# Substitutions in a minibinder against a MazG protein

The target is the NTP pyrophosphohydrolase MazG putative catalytic core domain-containing protein from Streptomyces cinnamoneus.

Target sequence: MNTLAEAEDLWETVRRIKQFTDERRNLPQDMTLLLRLAKMQEELGELSQALIGAKGWNPRKGISHTQEDVLKETCDVILTAMVTLVTLTDDPGQAFDEHLDHIERRWKDHLRAEPGR

Starting minibinder sequence: MEEEIKEILERMFEIALQMQDVTGKIAENYIENGSDEELLDLYDKLNDLWKKFVKILFGKLDEDSIEELREILDELEEVLEEIEEELENN

Predicted starting complex, target first:
């Protein structure tokens, strides 16, 4: 992870993307979250298509995508989830860091649950 | 207009849940039965329709675009039925 200043630049960029998107629509606020669900579904679909295409799992279409396409679509999934997070809170960096700390503590507790047996 | 948009979003939510369900079933079918070209083509069509739906939904909404959204929701439901039928054949 880069410096704290670079992490704040990332979330500010995401917030600007969210603001640009919201200014182009005339929907009530509670419906905006359903639009974020729709966008996440789209990005998961594109990632699925890229993965199927990169692995050649559809014999009729063969290899139609690259590993770089899978990487790009993965980044898009991450970005759309970040846009949702900045919609839910004014401090997305803190919210994410607190949850990451929670997950890490659970992981360490699992490692300690096997005390030599 | 707002009531029409609410109805579209309610249908959208139900369809999104069905898409999540079939995604899991398609993955399980591939693991258990190998490639099913018709199933994967239908899945591709399903995702392409959803992409088109979201593009219109994120644009300017008027009566013409709302009717187009309804048509795409109808197509999504038809493709979901085809997917379920193909899954039953395996």
């Amino acid at each position: 992870m880069n410096t704290l200043a670079e992490a704040e630049d990332l979330w500010e960029t995401v917030r600007r993307i969210k603001q640009f998107t919201d200014e182009r629509r005339n929907l009530p606020q509670d419906m905006t979250l359903l639009l974020r669900l729709a966008k996440m579904q789209e990005e998961l679909g594109e990632l699925s298509q890229a993965l199927i295409g990169a692995k050649g799992w559809n014999p009729r279409k063969g290899i139609s995508h690259t590993q770089e396409d899978v990487l790009k679509e993965t980044c898009d999934v991450i970005l759309t989830a970040m846009v949702t997070l900045v919609t839910l809170t004014d401090d997305p960096g803190q919210a994410f860091d607190e949850h990451l700390d929670h997950i890490e503590r659970r992981w360490k507790d699992h490692l300690r649950a096997e005390p030599g047996r | 207009m707002e009531e029409e948009i609410k109805e579209i979003l309610e249908r959208m939510f139900e369809i999104a849940l069905q898409m999540q369900d079939v995604t899991g079933k398609i993955a399980e079918n591939y693991i258990e039965n190998g490639s099913d070209e018709e199933l994967l083509d239908l899945y591709d069509k399903l995702n392409d329709l959803w992409k088109k739906f979201v593009k219109i939904l994120f644009g300017k909404l008027d009566e013409d675009s709302i009717e187009e959204l309804r048509e795409i929701l109808d197509e999504l439901e038809e493709v979901l039925e085809e997917i379920e039928e193909e899954l039953e054949n395996n």

All structures and binding outcomes described here are computed predictions, not measurements.

## Step 1: E2→D

Shortening the binder's E2 to aspartate, at the start of helix 1, leaves the modelled interaction about the same. The glutamate only grazes the target's P28 and M31, and aspartate makes no lasting contact, so there seems to be little to lose. The starting design remains the template, the best design so far and the basis for the next substitution.

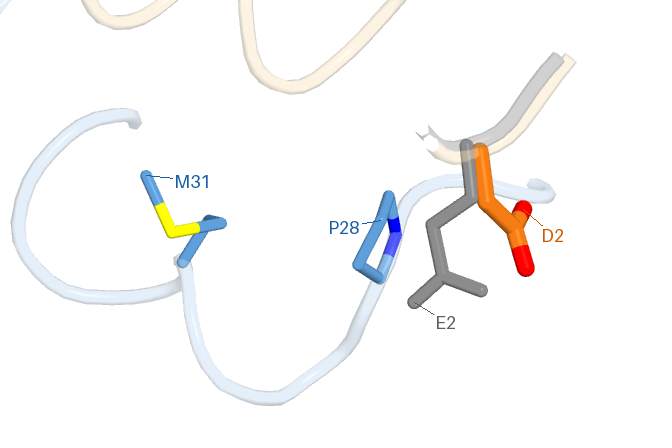
E2→D near the target's P28 and M31, with the old side chain in gray, the new one in orange and target residues in blue. Here and below, any dashes link polar atoms that lie close in one sampled model; the text goes by what most predictions agree on, which may be fewer bonds.

## Step 2: D48→R

D48→R reverses a charge on helix 2, with little effect on predicted binding. The aspartate hydrogen-bonds to the target's Q49, while arginine finds no steady partner. Nearby, the binder's D44 trades its hydrogen bonds to Q49 for packing, and its D41 loses a salt bridge to the target's K61. These polar links appear to have some slack. The template keeps D48.

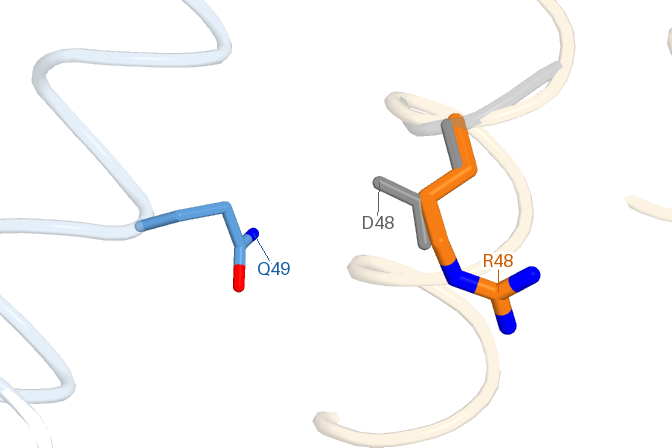
D48→R beside the target's Q49.

## Step 3: E37→A

With E37→A, near the start of helix 2, the modelled interaction gets stronger. Glutamate lies against P59 and R60 in a target loop and forms a salt bridge with R60. Alanine gives up the bridge but still touches both residues.

The contacts alone don't explain the gain. Possibly an exposed salt bridge barely repays the cost of immobilizing a long side chain, while alanine fits readily and favors a helix. A37 joins the template.

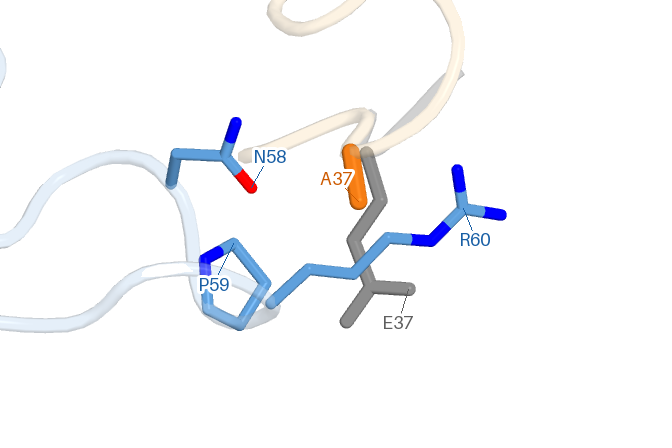
E37→A with the target's N58, P59 and R60.

## Step 4: N47→S

Replacing N47 with serine in the middle of helix 2 weakens the modelled interaction. Asparagine rests against the target's G45 and Q49, but serine reaches only Q49. Glycine has no side chain, so it leaves a hollow on a helix that a partner can cover, and serine is probably too short for the job. N47 stays.

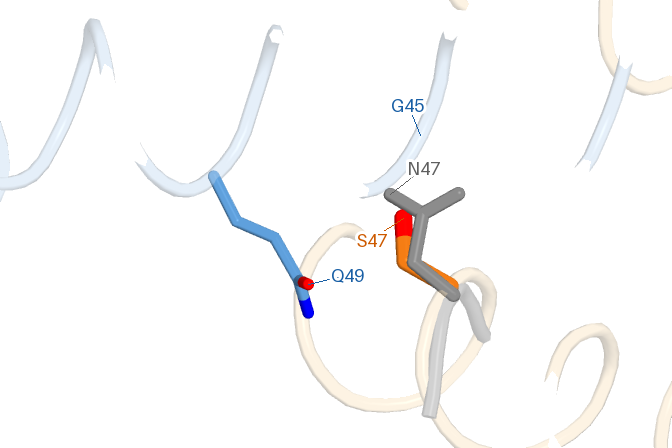
N47→S opposite the target's G45 and Q49.

## Step 5: L9→M

L9→M, on helix 1, makes no appreciable difference to predicted binding. In this template, leucine touches the target's M31. The more flexible methionine also reaches L34 and L35, and the binder's K6 settles against M31. Wider hydrophobic contact brings no evident benefit here, and the substitution is not carried forward.

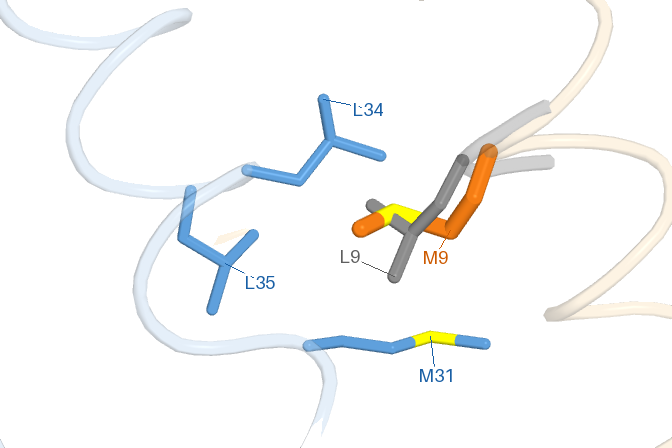
L9→M with the target's M31, L34 and L35.

## Step 6: A37→S

The modelled interaction holds steady when A37→S adds a hydroxyl early in helix 2. Serine hydrogen-bonds to the target's N58 and stays against R60, but lacks alanine's contact with P59. On helix 1, the binder's F13 and M19 lose touch with the target's L37 and Q41, respectively. Gains and losses may cancel, and alanine remains in the template.

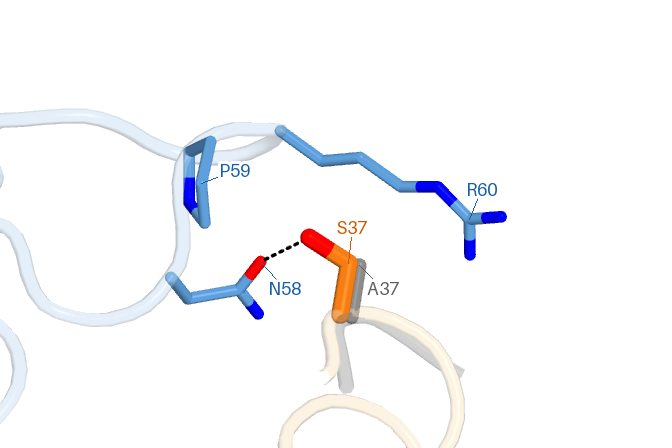
A37→S beside the target's N58, P59 and R60.

## Step 7: V54→H

V54→H puts a polar ring on helix 2, and the modelled interaction gets weaker. Valine fits against the target's A38 and E42, whereas histidine retains only A38. The binder's K51 also loses its contact with the target's E42 and its salt bridge to E46, and the binder's Q20 loses a hydrogen bond to the target's Q41. The ring likely fits poorly enough to disturb its surroundings, so V54 is retained.

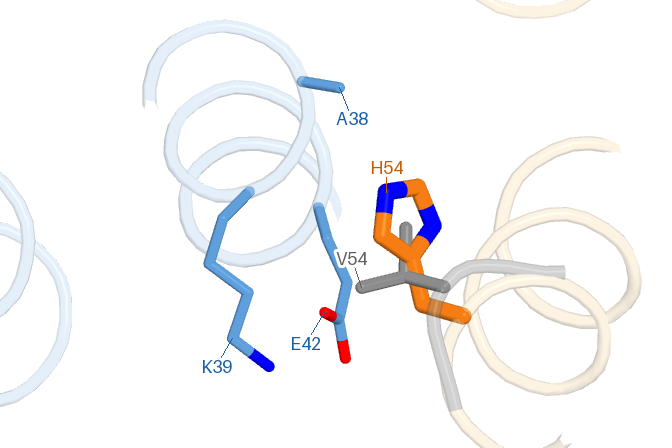
V54→H with the target's A38, K39 and E42.

## Step 8: K51→R

Exchanging K51 for arginine on helix 2 leaves predicted binding where it was. Both side chains lie along the target's E42 and E46 and form a salt bridge with E46, suggesting that either suits this acidic patch. Elsewhere, the binder's K6 meets the target's M31, while the binder's M19 parts from the target's Q41. The template keeps lysine.

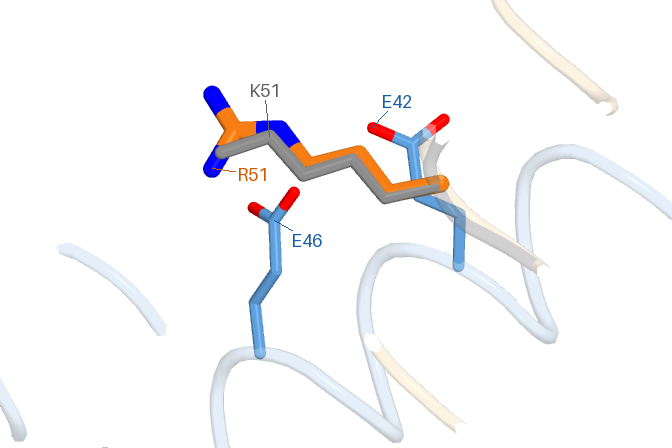
K51→R facing the target's E42 and E46.

## Step 9: A16→I

A16→I enlarges a side chain in the middle of helix 1 and strengthens the modelled interaction. Alanine only brushes the target's Q41. Isoleucine extends to L37 and A38 on the target helix, placing a branched hydrocarbon against nonpolar surface. It probably fills space that alanine leaves open and shields that surface from water. I16 is carried forward.

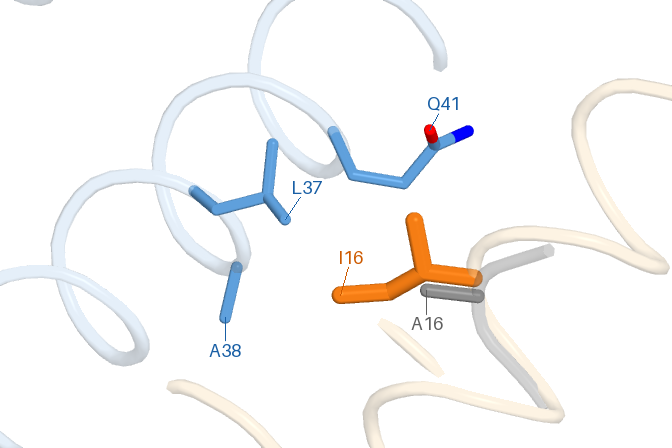
A16→I with the target's L37, A38 and Q41.

## Step 10: K60→S

In the loop after helix 2, K60→S has a neutral effect on the modelled interaction. Neither lysine nor serine holds a steady contact with the target in this template, which may be why the charge is dispensable. The binder's F58 picks up a contact with the target's T21, to no clear advantage. K60 stays.

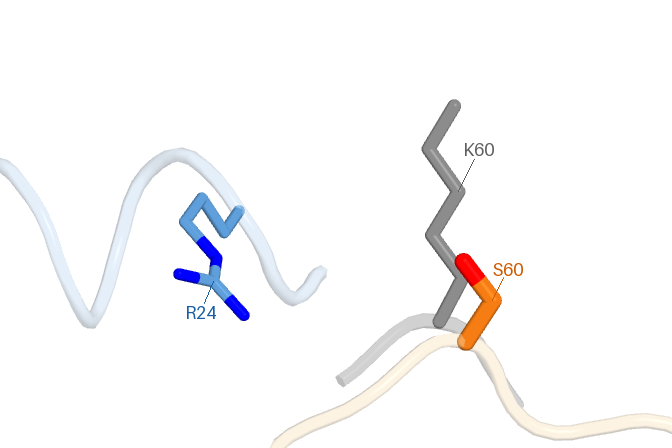
K60→S near the target's R24.

## Step 11: F58→D

When F58→D replaces an aromatic ring with an acid at the end of helix 2, the modelled interaction gets stronger. Phenylalanine leans on the target's R25 and L35. Aspartate still touches L35 and forms salt bridges with R25 and K39, so a negative charge seems the better match for this basic corner.

Other changes may contribute. The backbone of the binder's L61 gains a hydrogen bond to the target's N26, and the binder's L9 and L40 meet the target's L34 and I52, respectively. D58 enters the template.

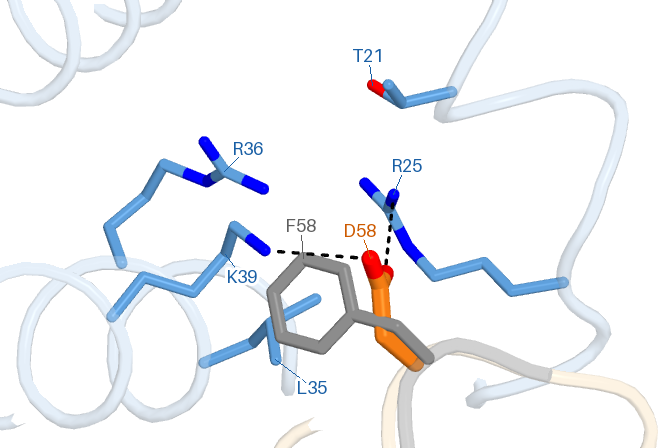
F58→D among the target's T21, R25, L35, R36 and K39.

## Step 12: D48→N

Predicted binding is essentially unchanged by D48→N, which removes a charge from helix 2. Asparagine is close to aspartate in shape and preserves the hydrogen bond to the target's Q49. Together with the arginine in step 2, this suggests that charge matters little at position 48. The template is left as it is.

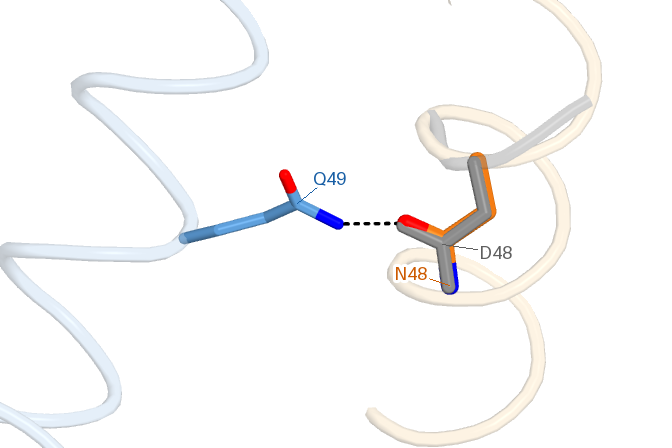
D48→N beside the target's Q49.

## Step 13: L9→G

L9→G removes a side chain from helix 1, and the modelled interaction becomes stronger. Leucine sits against the target's M31 and L34, which glycine scarcely reaches. New contacts appear around it: the binder's I5, F13 and L57 meet the target's M31, L34 and L27, respectively. Meanwhile, the binder's M12 and D58 lose touch with the target's A38 and L35, and its K51 loses the salt bridge to E46.

Glycine usually destabilizes a helix, and this mixed exchange offers no firm explanation. Removing the bulk that leucine and methionine share may let neighboring side chains settle better against the target. G9 becomes part of the template.

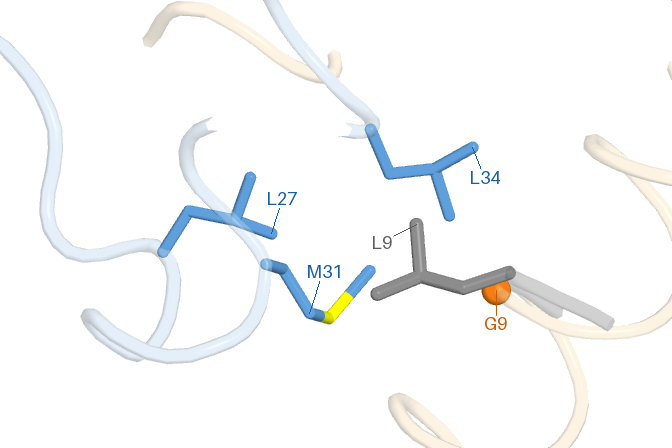
L9→G with the target's L27, M31 and L34.

## Step 14: L40→F

L40→F brings an aromatic ring to helix 2 without shifting predicted binding much. Leucine contacts the target's W57 and N58. Phenylalanine keeps both and adds I52, and the binder's K51 regains its salt bridge to the target's E46. The site apparently has room for a larger hydrophobic group but no need for one. L40 remains.

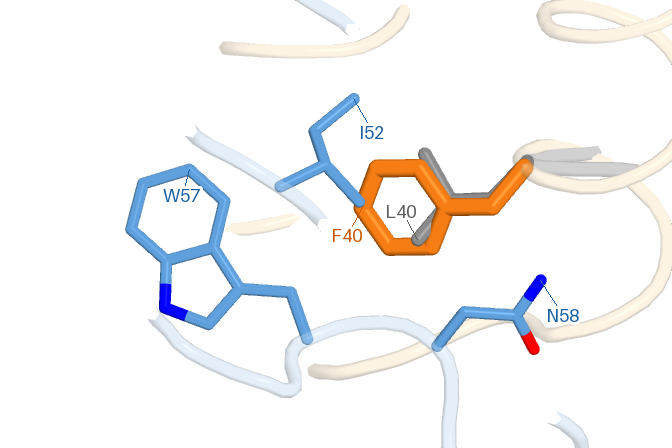
L40→F with the target's I52, W57 and N58.

## Step 15: Y30→V

After Y30→V, late in helix 1, the modelled interaction is about as strong as before. Tyrosine both rests against the target's W57 and hydrogen-bonds to it, while valine keeps only the nonpolar contact. The binder's S35 loses its hydrogen bond to the W57 backbone, and its K51 recovers the bridge to the target's E46. Covering the tryptophan may be enough, or the changes may offset each other. The template keeps Y30.

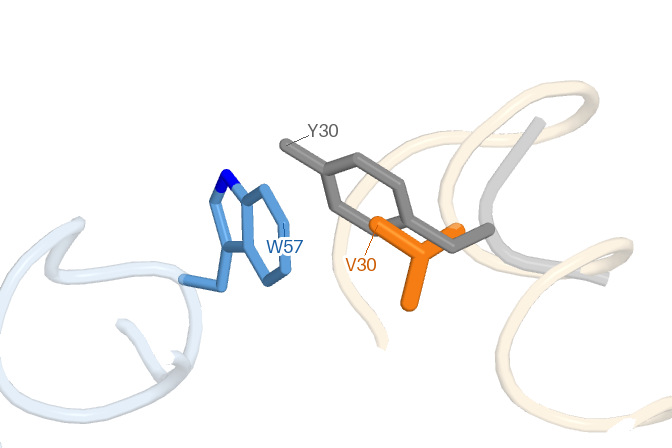
Y30→V next to the target's W57.

## Step 16: K51→R

K51→R is now made on helix 2 of a template that has acquired G9, I16 and D58, and the modelled interaction stays level. Here lysine touches the target's E42 and E46 without a salt bridge. Arginine keeps those contacts and restores the bridge to E46. As in the previous two steps, its return brings no clear gain, suggesting that it contributes little. Lysine is retained.

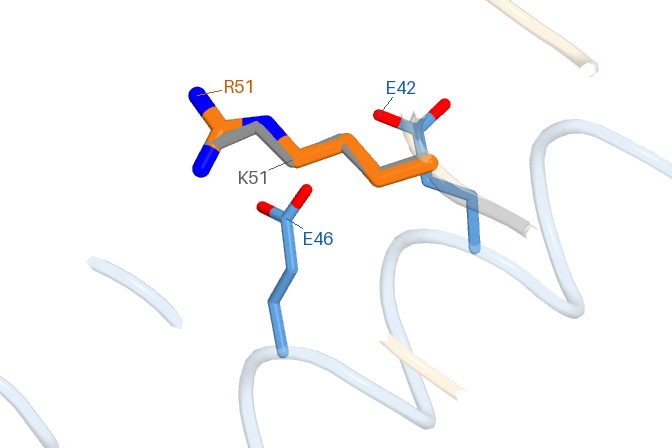
K51→R alongside the target's E42 and E46.

## Step 17: K60→Y

Putting tyrosine in place of K60, in the loop after helix 2, hardly alters predicted binding. In the current template, lysine lies along the target's R24, R25 and N26. Tyrosine touches only N26, while the binder's V54 gains contact with the target's K39. As with serine earlier, the identity of this side chain seems unimportant. The template does not change.

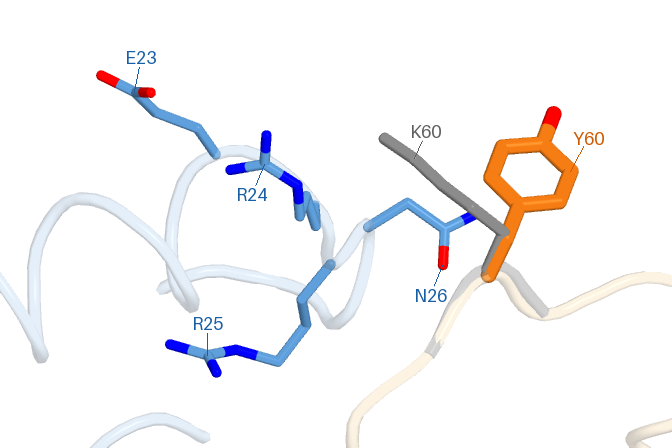
K60→Y near the target's E23, R24, R25 and N26.

## Step 18: A37→V

A37→V adds a branched side chain near the start of helix 2 and gives a modelled interaction of similar strength. Valine touches the target's P59 and R60 just as alanine does. Since serine also matches alanine and glutamate does worse, the position appears to prefer a compact, uncharged residue. A37 stays.

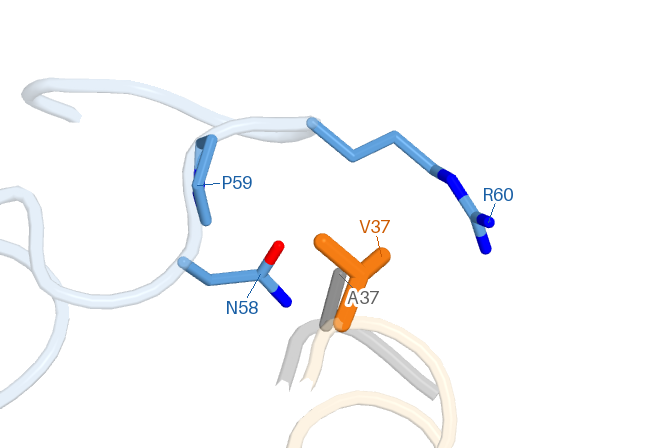
A37→V with the target's N58, P59 and R60.

## The final design

The best design carries L9→G, A16→I, E37→A and F58→D. Its modelled interaction is far stronger than that of the starting design, and its interface is predicted with confidence.

Final sequence: MEEEIKEIGERMFEIILQMQDVTGKIAENYIENGSDAELLDLYDKLNDLWKKFVKILDGKLDEDSIEELREILDELEEVLEEIEEELENN

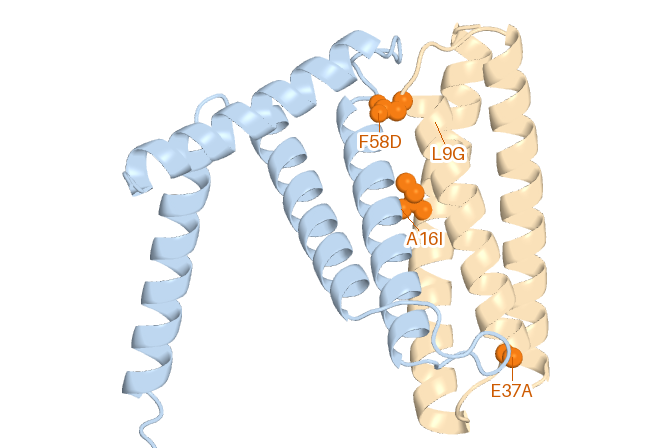
The final complex, with the target in pale blue, the binder in pale orange and the side chains that differ from the start as orange spheres.

## What this target wants from a binder

The predictions favor hydrophobic side chains on helix 1 facing the target's M31, L34, L37 and A38. The binder's I5, M12, F13 and I16 cover this surface, with isoleucine preferred to alanine at 16. Bulk is not useful everywhere: at position 9, glycine does better than leucine, and methionine offers no gain.

Along helix 2, the models favor asparagine over serine at 47, probably for its reach to the target's G45, and compact, nonpolar valine at 54. Between them, W50 lies against the target's A38, Q41 and E42. The binder's Y43 covers the target's S48 and I52, while its acidic D41 and D44 engage the basic loop carrying R60 and K61. Positions 41, 43, 44 and 50, like 5, 12 and 13, are never substituted, so their importance is inferred from contacts alone.

The ends of helix 2 call for different chemistry. The predictions favor a small, uncharged residue at 37, against the target's P59 and R60, and aspartate at 58, paired with the target's R25 and K39. Binder positions 2, 30, 40, 48, 51 and 60 tolerate the alternatives tried.

For stronger predicted binding, avoid glutamate at 37, serine at 47, histidine at 54 and phenylalanine at 58. Judge each salt bridge in its setting, too: predicted binding improves as bridges form at 58, improves as one disappears at 37, and barely responds when one returns at 51.